Nanobody substitutions at a helical site on a tetratricopeptide repeat protein

A phenylalanine on a helix near the target's C-terminus lay at the centre of the site, surrounded by framework and CDR3 side chains of the starting nanobody. The target was a tetratricopeptide repeat-containing protein from Pseudomonadota.

Target sequence: MKATTEILQLLSEVGYMACFKGDSVRSQAIMEGVDAIAREQSSIKMGVAVAKMYAGDMDGAISIFRDQVLAKEPDHMSAKCFLGIALNLSGEADEARTLFEEVSLRGNSDEKGIADFYLSK

Starting nanobody: QVQLVESGGGLVQSGDSLRLSCTASGRSVSNYDLGWYRQAPGKRRELVADINSGGITEYADSVKGRFTISRDNTKDTVYLQMNSLKPEDTAVYYCNAFDPLGFMAYWGKGTQVTVSS

Predicted complex (target, then binder):
């Protein structure tokens, strides 16, 4: 959302200015707030992408996972897990397998269980 | 959350039969796909048999004609009847429940099956 992006940019600028003036406590507090809002935006994008998968729009979901979530957070294991599912349903089995192998190694217990299931079929 | 508990594993001789059971708890799995997978040392976990909510079954080629999967939705339980066991069937057998609508999968801790010559 455009307004959310502008707010994040403004908060980042204020946090940078506080750091430049040597106020590390306020700078850290501001940057921690920006990071939390940025993570919430990724969670929203994850929800939109998963909703597209349930609606059958795998290409749309793949685009969001790749170009919006993983572009900003390359180690986002839930995004890799769902991207693998969407790719598998779209017939891109080799790329999906590569993602599931990574999730099986590096994901949390729920993500690993899903990846292991798809790798075992 | 779904918890799966396997039972019925053990040590048997080649040619013997064994019946595995897996009971789900936490929520009903009547709408889930249920299955048995196995993992031998040094190998990838592989499908042995699965059964969807409508009773449609699928089997690995290596077990067709020897193994039979079935389910009892009133008990939230899936079974694997294993006949004419071979040493190649030696593995840890895992129960799996898959929610096709939510893309979620659940695993049991596994039960060891060892088939001696």
């Amino acid at each position: 959302m455009k307004a959310t992006t502008e707010i994040l940019q403004l908060l980042s600028e204020v946090g940078y200015m506080a750091c430049f003036k040597g106020d590390s406590v306020r700078s850290q507090a501001i940057m921690e707030g920006v990071d939390a809002i940025a993570r919430e935006q990724s969670s929203i994008k994850m929800g939109v992408a998963v909703a597209k998968m349930y609606a059958g729009d795998m290409d749309g979901a793949i685009s969001i996972f790749r170009d919006q979530v993983l572009a900003k957070e390359p180690d986002h294991m839930s995004a890799k897990c769902f991207l693998g599912i969407a790719l598998n349903l779209s017939g891109e089995a080799d790329e999906a397998r590569t993602l599931f192998e990574e999730v099986s190694l590096r994901g949390n217990s729920d993500e690993k269980g899903i990846a292991d299931f798809y790798l075992s079929k | 959350q779904v918890q799966l508990v396997e039972s019925g594993g053990g040590l048997v001789q080649s040619g013997d039969s064994l019946r595995l059971s897996c009971t789900a708890s936490g929520r009903s799995v009547s709408n889930y796909d249920l299955g048995w997978y196995r993992q031998a040392p040094g190998k990838r976990r592989e499908l042995v048999a699965d059964i969807n909510s409508g009773g449609i079954t699928e089997y690995a080629d290596s077990v067709k004609g020897r193994f039979t999967i079935s389910r009892d939705n009133t008990k939230d339980t899936v079974y694997l009847q294993m006949n004419s066991l071979k040493p190649e069937d030696t593995a840890v057998y895992y129960c799996n429940a898959f929610d096709p609508l939510g893309f979620m999968a659940y695993w049991g801790k596994g039960t060891q099956v060892t088939v001696s010559s």

All structures were predicted, and each substitution's effect was inferred from the computed interface rather than measured. Residues were numbered sequentially, not by an antibody scheme.

That phenylalanine, target Phe117, touched the binder's framework residues Tyr37 and Trp107 and its CDR3 residues Asn96, Phe98 and Ala105. Binder Phe103 lay against a second patch, formed by target Met53, Tyr54 and Ile85. Each trial altered CDR3 of the baseline, meaning the best design up to that point, and was compared with it.

1. Phe98Tyr with Ala105Pro greatly improved predicted binding. Ala105 had touched only target Phe117, whereas the proline ring also reached Ile114, perhaps stiffening the loop while covering more nonpolar surface. Tyr98 stayed against target Phe117 but lacked its predecessor's contact with Tyr118. Elsewhere, the backbone of binder Arg45 gained a hydrogen bond to target Asp116, and binder Asp50 lost its salt bridge to target Lys121. Neither substitution could be credited alone, and both were carried forward.

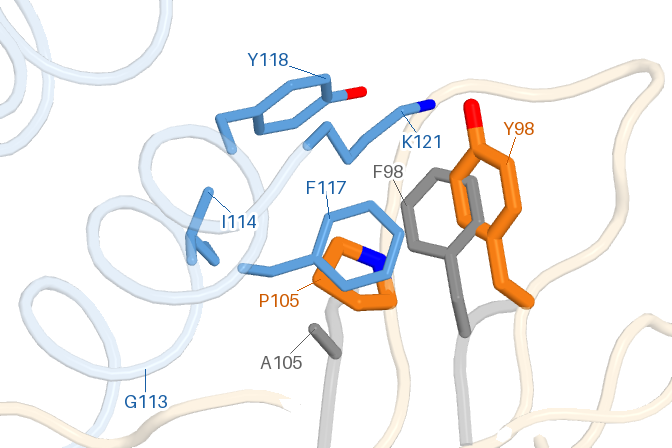
Phe98Tyr and Ala105Pro near target Ile114, Phe117 and Tyr118, with old side chains gray, new ones orange and target residues blue. Here and below, any dashes link polar atoms that lie close in one sampled model; a bond that most other predictions lack is treated as absent in the text.

2. Leu101Ala with Gly102Leu ranked higher. Neither original residue had made a consistent contact. Now Ala101 grazed target Tyr54, while Leu102 rested against that tyrosine and hydrogen-bonded to it through the binder backbone. Binder Tyr98 also gained a hydrogen bond to target Tyr118, although binder Arg45 left target Asp116. Engaging the two target tyrosines plausibly explained the gain, and both substitutions joined the baseline.

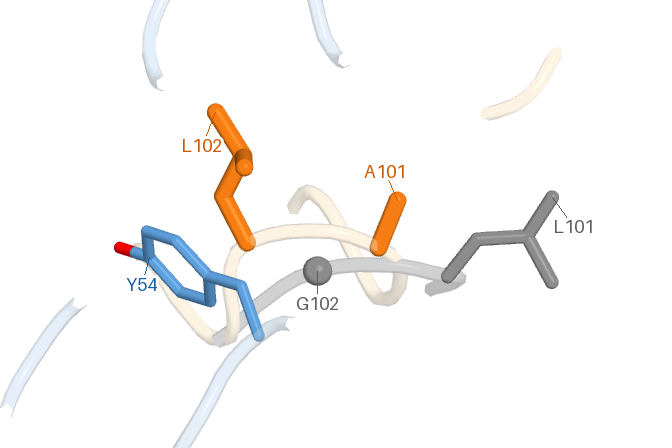
Leu101Ala and Gly102Leu beside target Tyr54.

3. Tyr98Phe, Ala101Leu and Pro105Ala, all reversions, reduced predicted binding. Lacking a hydroxyl, Phe98 touched target Tyr118 without hydrogen-bonding to it, and Ala105 fell short of target Ile114. Leu101, like alanine, only brushed target Tyr54, suggesting that the cost arose at the other two positions. The baseline was kept.

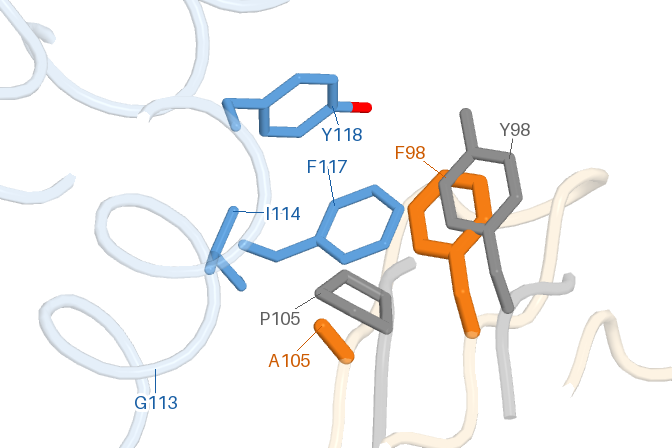
Tyr98Phe and Pro105Ala with target Gly113, Ile114, Phe117 and Tyr118.

4. The variant with Phe103Asn and Met104Ile was predicted to bind far worse. In the baseline, Phe103 spanned target Met53, Tyr54, Met58, Ile85 and Leu89. The smaller, polar asparagine reached only the last two, although its backbone still hydrogen-bonded to target Tyr118. Ile104 retained methionine's contact with target Phe82 but lost Ile114. Poorer coverage of this hydrophobic surface was the likely cause, and neither substitution was kept.

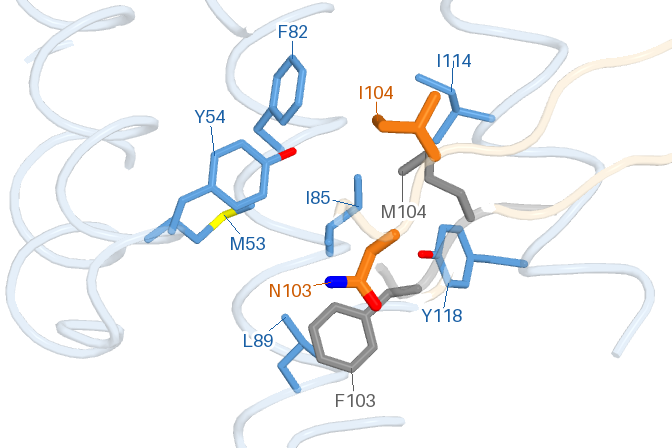
Phe103Asn and Met104Ile among target Met53, Tyr54, Phe82, Ile85, Leu89 and Ile114.

5. Pro100Arg, Leu102Asn and Phe103Trp were together predicted to boost binding. Asn102 stayed against target Tyr54, with a side-chain hydrogen bond replacing leucine's backbone bond. Trp103 covered target Met53, Tyr54, Ile85 and Leu89, though not Met58, and its broad indole may have suited this nonpolar patch. Binder Tyr98 added packing against target Tyr118, while position 100 had no stable contact before or after. All three entered the baseline, their separate contributions unresolved.

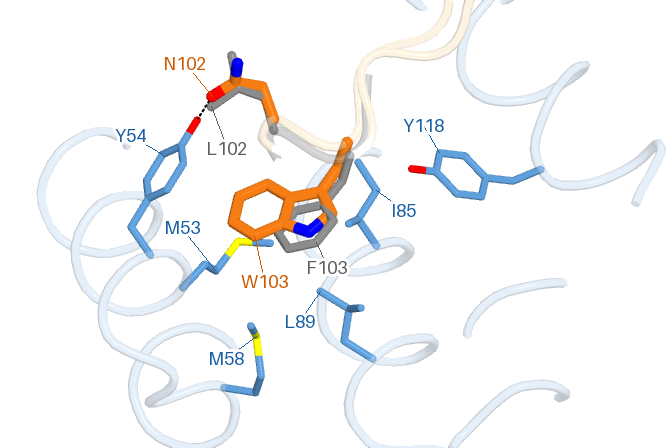
Leu102Asn and Phe103Trp with target Met53, Tyr54, Met58, Ile85, Leu89 and Tyr118.

6. Asn96Phe with Tyr98Pro ranked far lower. Both original residues had lain against target Phe117, and proline could supply neither tyrosine's aromatic ring nor its hydroxyl. The variant could not be placed reliably on the target, so no new contacts were available to explain the result. It was discarded.

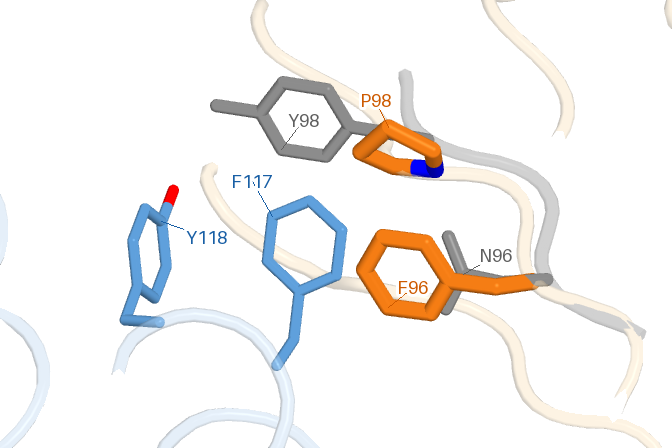
Asn96Phe and Tyr98Pro near target Phe117 and Tyr118, with the variant superimposed on the baseline pose.

7. Predicted binding fell sharply with Tyr98His and Asn102Phe. His98 still touched target Phe117 but lost both packing and hydrogen bonding with Tyr118. Phe102 lay against target Tyr54 without asparagine's hydrogen bond. Aromatic contact apparently did not make up for these polar interactions, and the baseline stood.

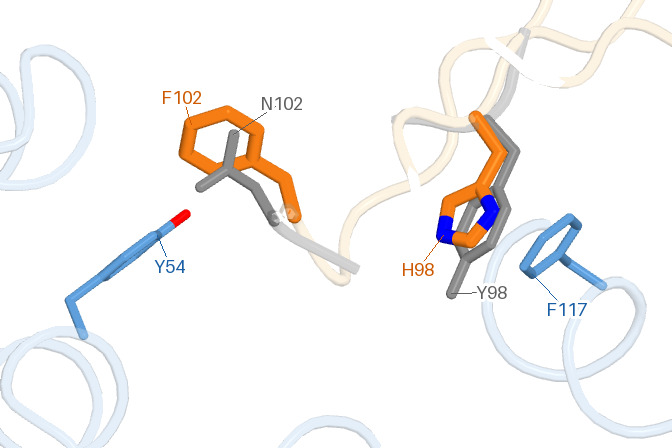
Tyr98His and Asn102Phe near target Tyr54 and Phe117, with the old binder superimposed on the new pose.

8. Asn96Phe with Tyr98Arg was expected to hurt binding severely. The nanobody adopted a different pose, in which Phe96 had no consistent partner and Arg98 lay against target Phe20 and Tyr54. Both positions had thus left target Phe117, and the new contacts seemed a poor exchange. The pair was dropped.

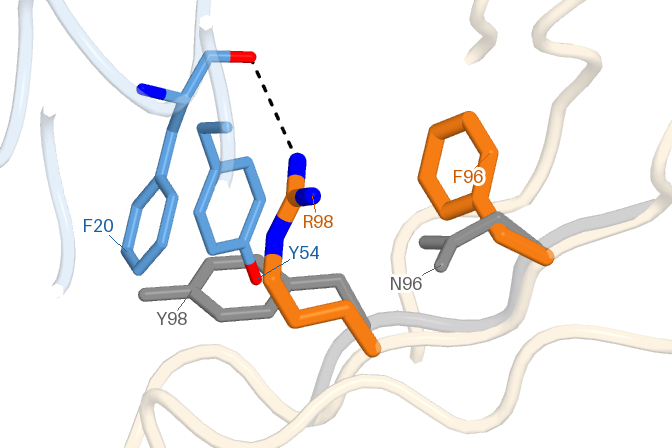
Asn96Phe and Tyr98Arg with target Phe20 and Tyr54, the old binder overlaid on the new pose.

9. Asn96Asp with Asn102Pro ranked far below the baseline. Asp96 scarcely reached target Phe117, possibly because a carboxylate is poorly suited to an aromatic face. Pro102 touched target Phe20 and Tyr54 but made no hydrogen bond, and binder Tyr98 lost its packing against target Tyr118. New contacts from binder Arg44 and Arg45 to target Asp116 evidently did not compensate, and the variant was set aside.

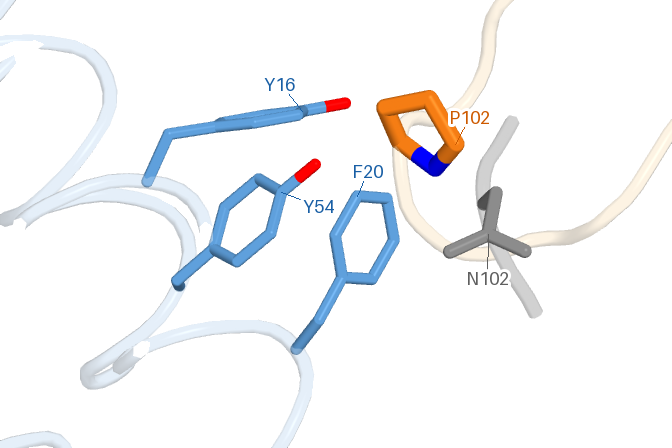
Asn102Pro with target Tyr16, Phe20 and Tyr54.

10. Tyr98Arg with Asn102Glu was predicted to diminish binding greatly. Long, charged side chains replaced the neutral hydrogen-bond partners of target Tyr118 and Tyr54. They may have suited this aromatic surface poorly, but the modelled pose was too uncertain to tell. Neither was retained.

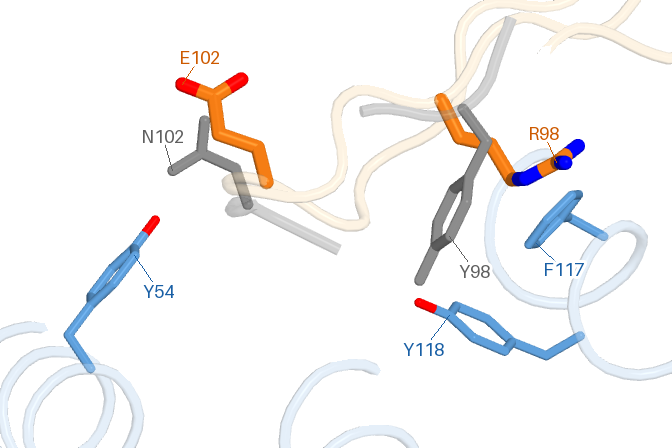
Tyr98Arg and Asn102Glu overlaid on the baseline pose, with target Tyr54, Phe117 and Tyr118.

11. With Ala101Gly, Asn102Asp and Pro105Leu, the nanobody was predicted to bind much worse. Adding glycine and removing proline could have loosened the loop that had met target Tyr54, Ile114 and Phe117, while aspartate introduced a charge. No dependable pose emerged to test these ideas, and the baseline remained.

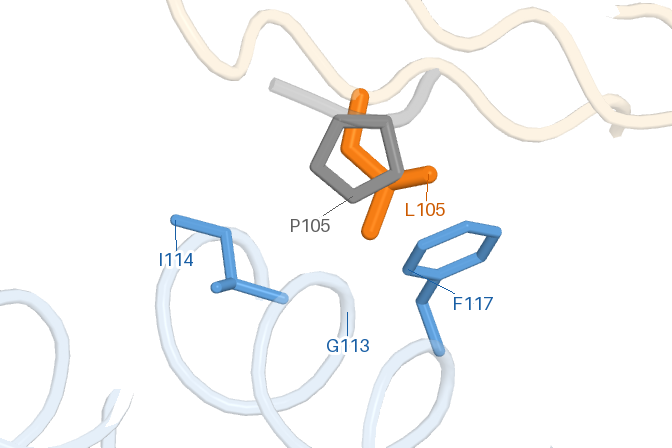
Pro105Leu overlaid on the baseline pose, with target Gly113, Ile114 and Phe117.

12. Tyr98Arg with Asn102Lys strongly reduced predicted binding. The binder's partners for target Tyr118 and Tyr54 were again replaced, and its placement was again uncertain. Both charges at position 102 had now fared poorly, but the Arg98 shared with trial 10 could have accounted for either result. The variant was not adopted.

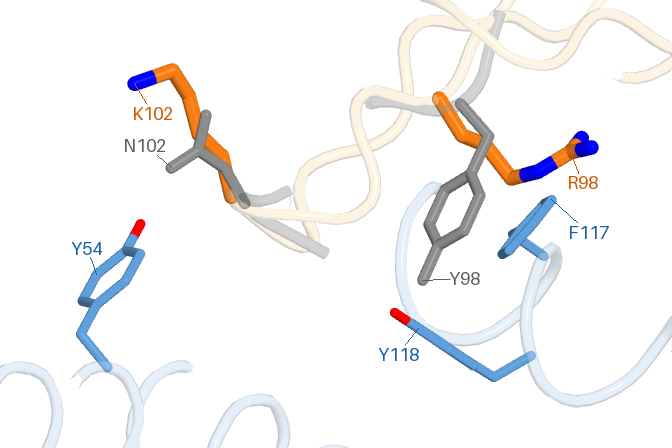
Tyr98Arg and Asn102Lys overlaid on the baseline pose, with target Tyr54, Phe117 and Tyr118.

13. Trp103Phe with Pro105Ala ranked much lower. These reversions shrank the side chains that had met the target's Met53 patch and Ile114, and left no reliable pose to interpret. Phe103 and Ala105 had coexisted in a defined complex at the start and in trial 3, so their effect probably depended on the rest of the loop. The baseline was unchanged.

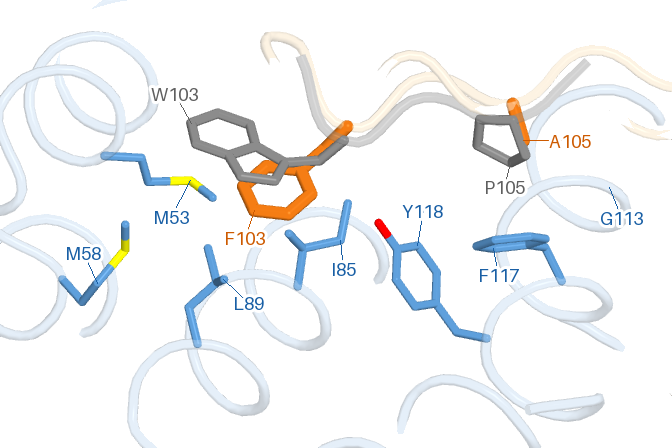
Trp103Phe and Pro105Ala overlaid on the baseline pose, with target Met53, Ile85, Leu89, Phe117 and Tyr118.

14. Asn96Ser, Tyr98Gln and Pro105Leu were expected to hurt binding greatly. Each replaced a residue that had touched target Phe117, so the enclosure around that ring may have been disrupted, although the new contacts could not be assigned with confidence. None was carried forward.

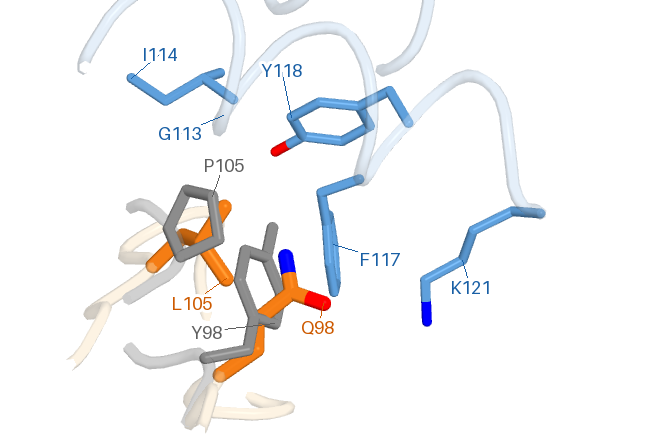
Tyr98Gln and Pro105Leu with target Ile114, Phe117, Tyr118 and Lys121.

15. Tyr98Ala with Ala101Gly left predicted binding much reduced. Ala98 still touched target Phe117 but no longer reached Tyr118. Gly101 lost alanine's light contact with target Tyr54, and binder Asn102, though unaltered, also disengaged from that residue. The loss of these tyrosine contacts offered a likely explanation, and the pair was discarded.

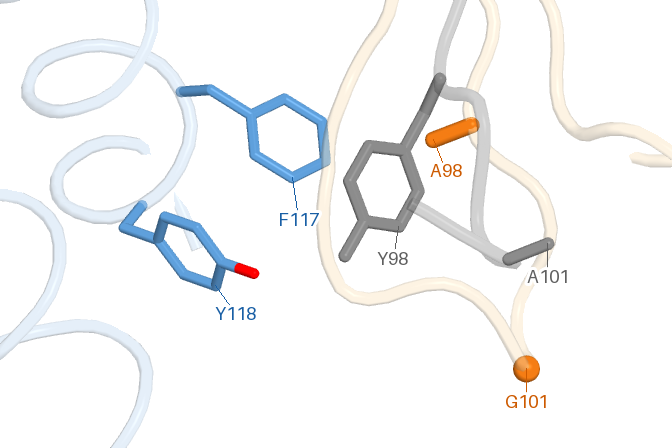
Tyr98Ala and Ala101Gly with target Phe117 and Tyr118.

16. Asn96Gln, Tyr98Phe and Asn102Val together ranked far lower. Gln96 and Phe98 both remained against target Phe117, but Phe98 neither packed against nor hydrogen-bonded to target Tyr118. Val102 touched target Tyr54 and bonded to it through the binder backbone instead of the side chain. The lost side-chain hydrogen bonds may have mattered, though neither was tested alone. The baseline was kept.

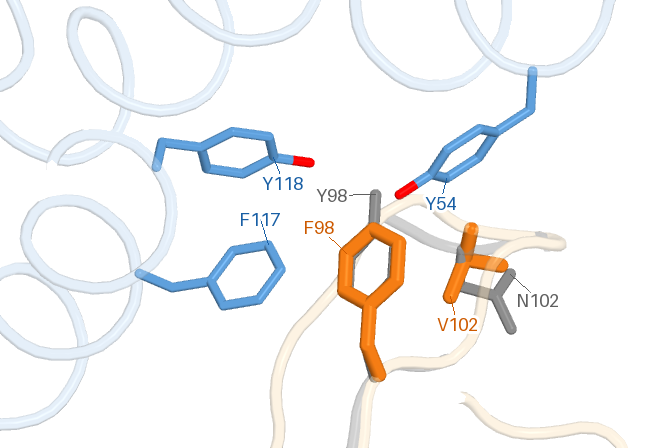
Tyr98Phe and Asn102Val with target Tyr54, Phe117 and Tyr118.

The best design overall came from trial 5 and was predicted to bind far better than the starting nanobody, with a confidently modelled interface. Relative to the start, it carried Phe98Tyr, Pro100Arg, Leu101Ala, Gly102Asn, Phe103Trp and Ala105Pro.

Final sequence: QVQLVESGGGLVQSGDSLRLSCTASGRSVSNYDLGWYRQAPGKRRELVADINSGGITEYADSVKGRFTISRDNTKDTVYLQMNSLKPEDTAVYYCNAYDRANWMPYWGKGTQVTVSS

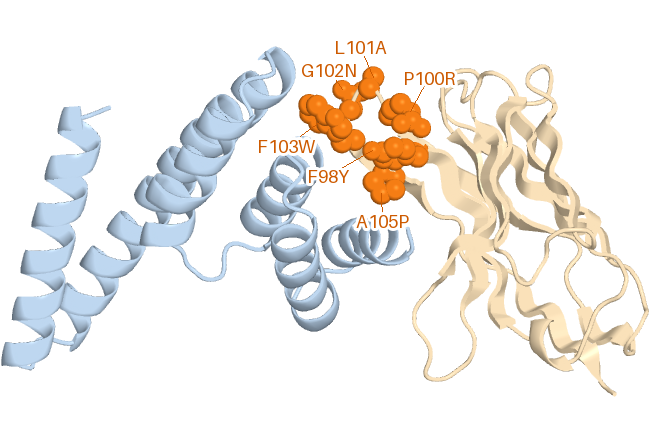
The whole final complex, with the target pale blue, the binder pale orange and side chains that differ from the start as orange spheres.

The predictions favored a binder that enclosed target Phe117 and hydrogen-bonded to target Tyr54 and Tyr118. Binder Tyr37, Asn96, Tyr98, Pro105 and Trp107 formed the enclosure, with the compact proline also covering target Ile114 and Trp107 bonding to the backbone of target Gly113. At binder position 98, the preferred side chain was tyrosine, whose ring and hydroxyl both engaged target Tyr118. At 102, it was a neutral residue able to meet target Tyr54, with asparagine in the best combination. A large aromatic at 103, tryptophan in the best design, covered target Met53, Tyr54, Ile85 and Leu89, while the flexible, nonpolar binder Met104 bridged target Phe82 and Ile114.

The predictions disfavored variants that replaced binder Asn96, Tyr98 or Pro105, put glycine at 101 or a charge at 102, or paired a small polar residue at 103 with a branched one at 104. Because every trial combined substitutions, these preferences were better supported for the combinations than for any single position.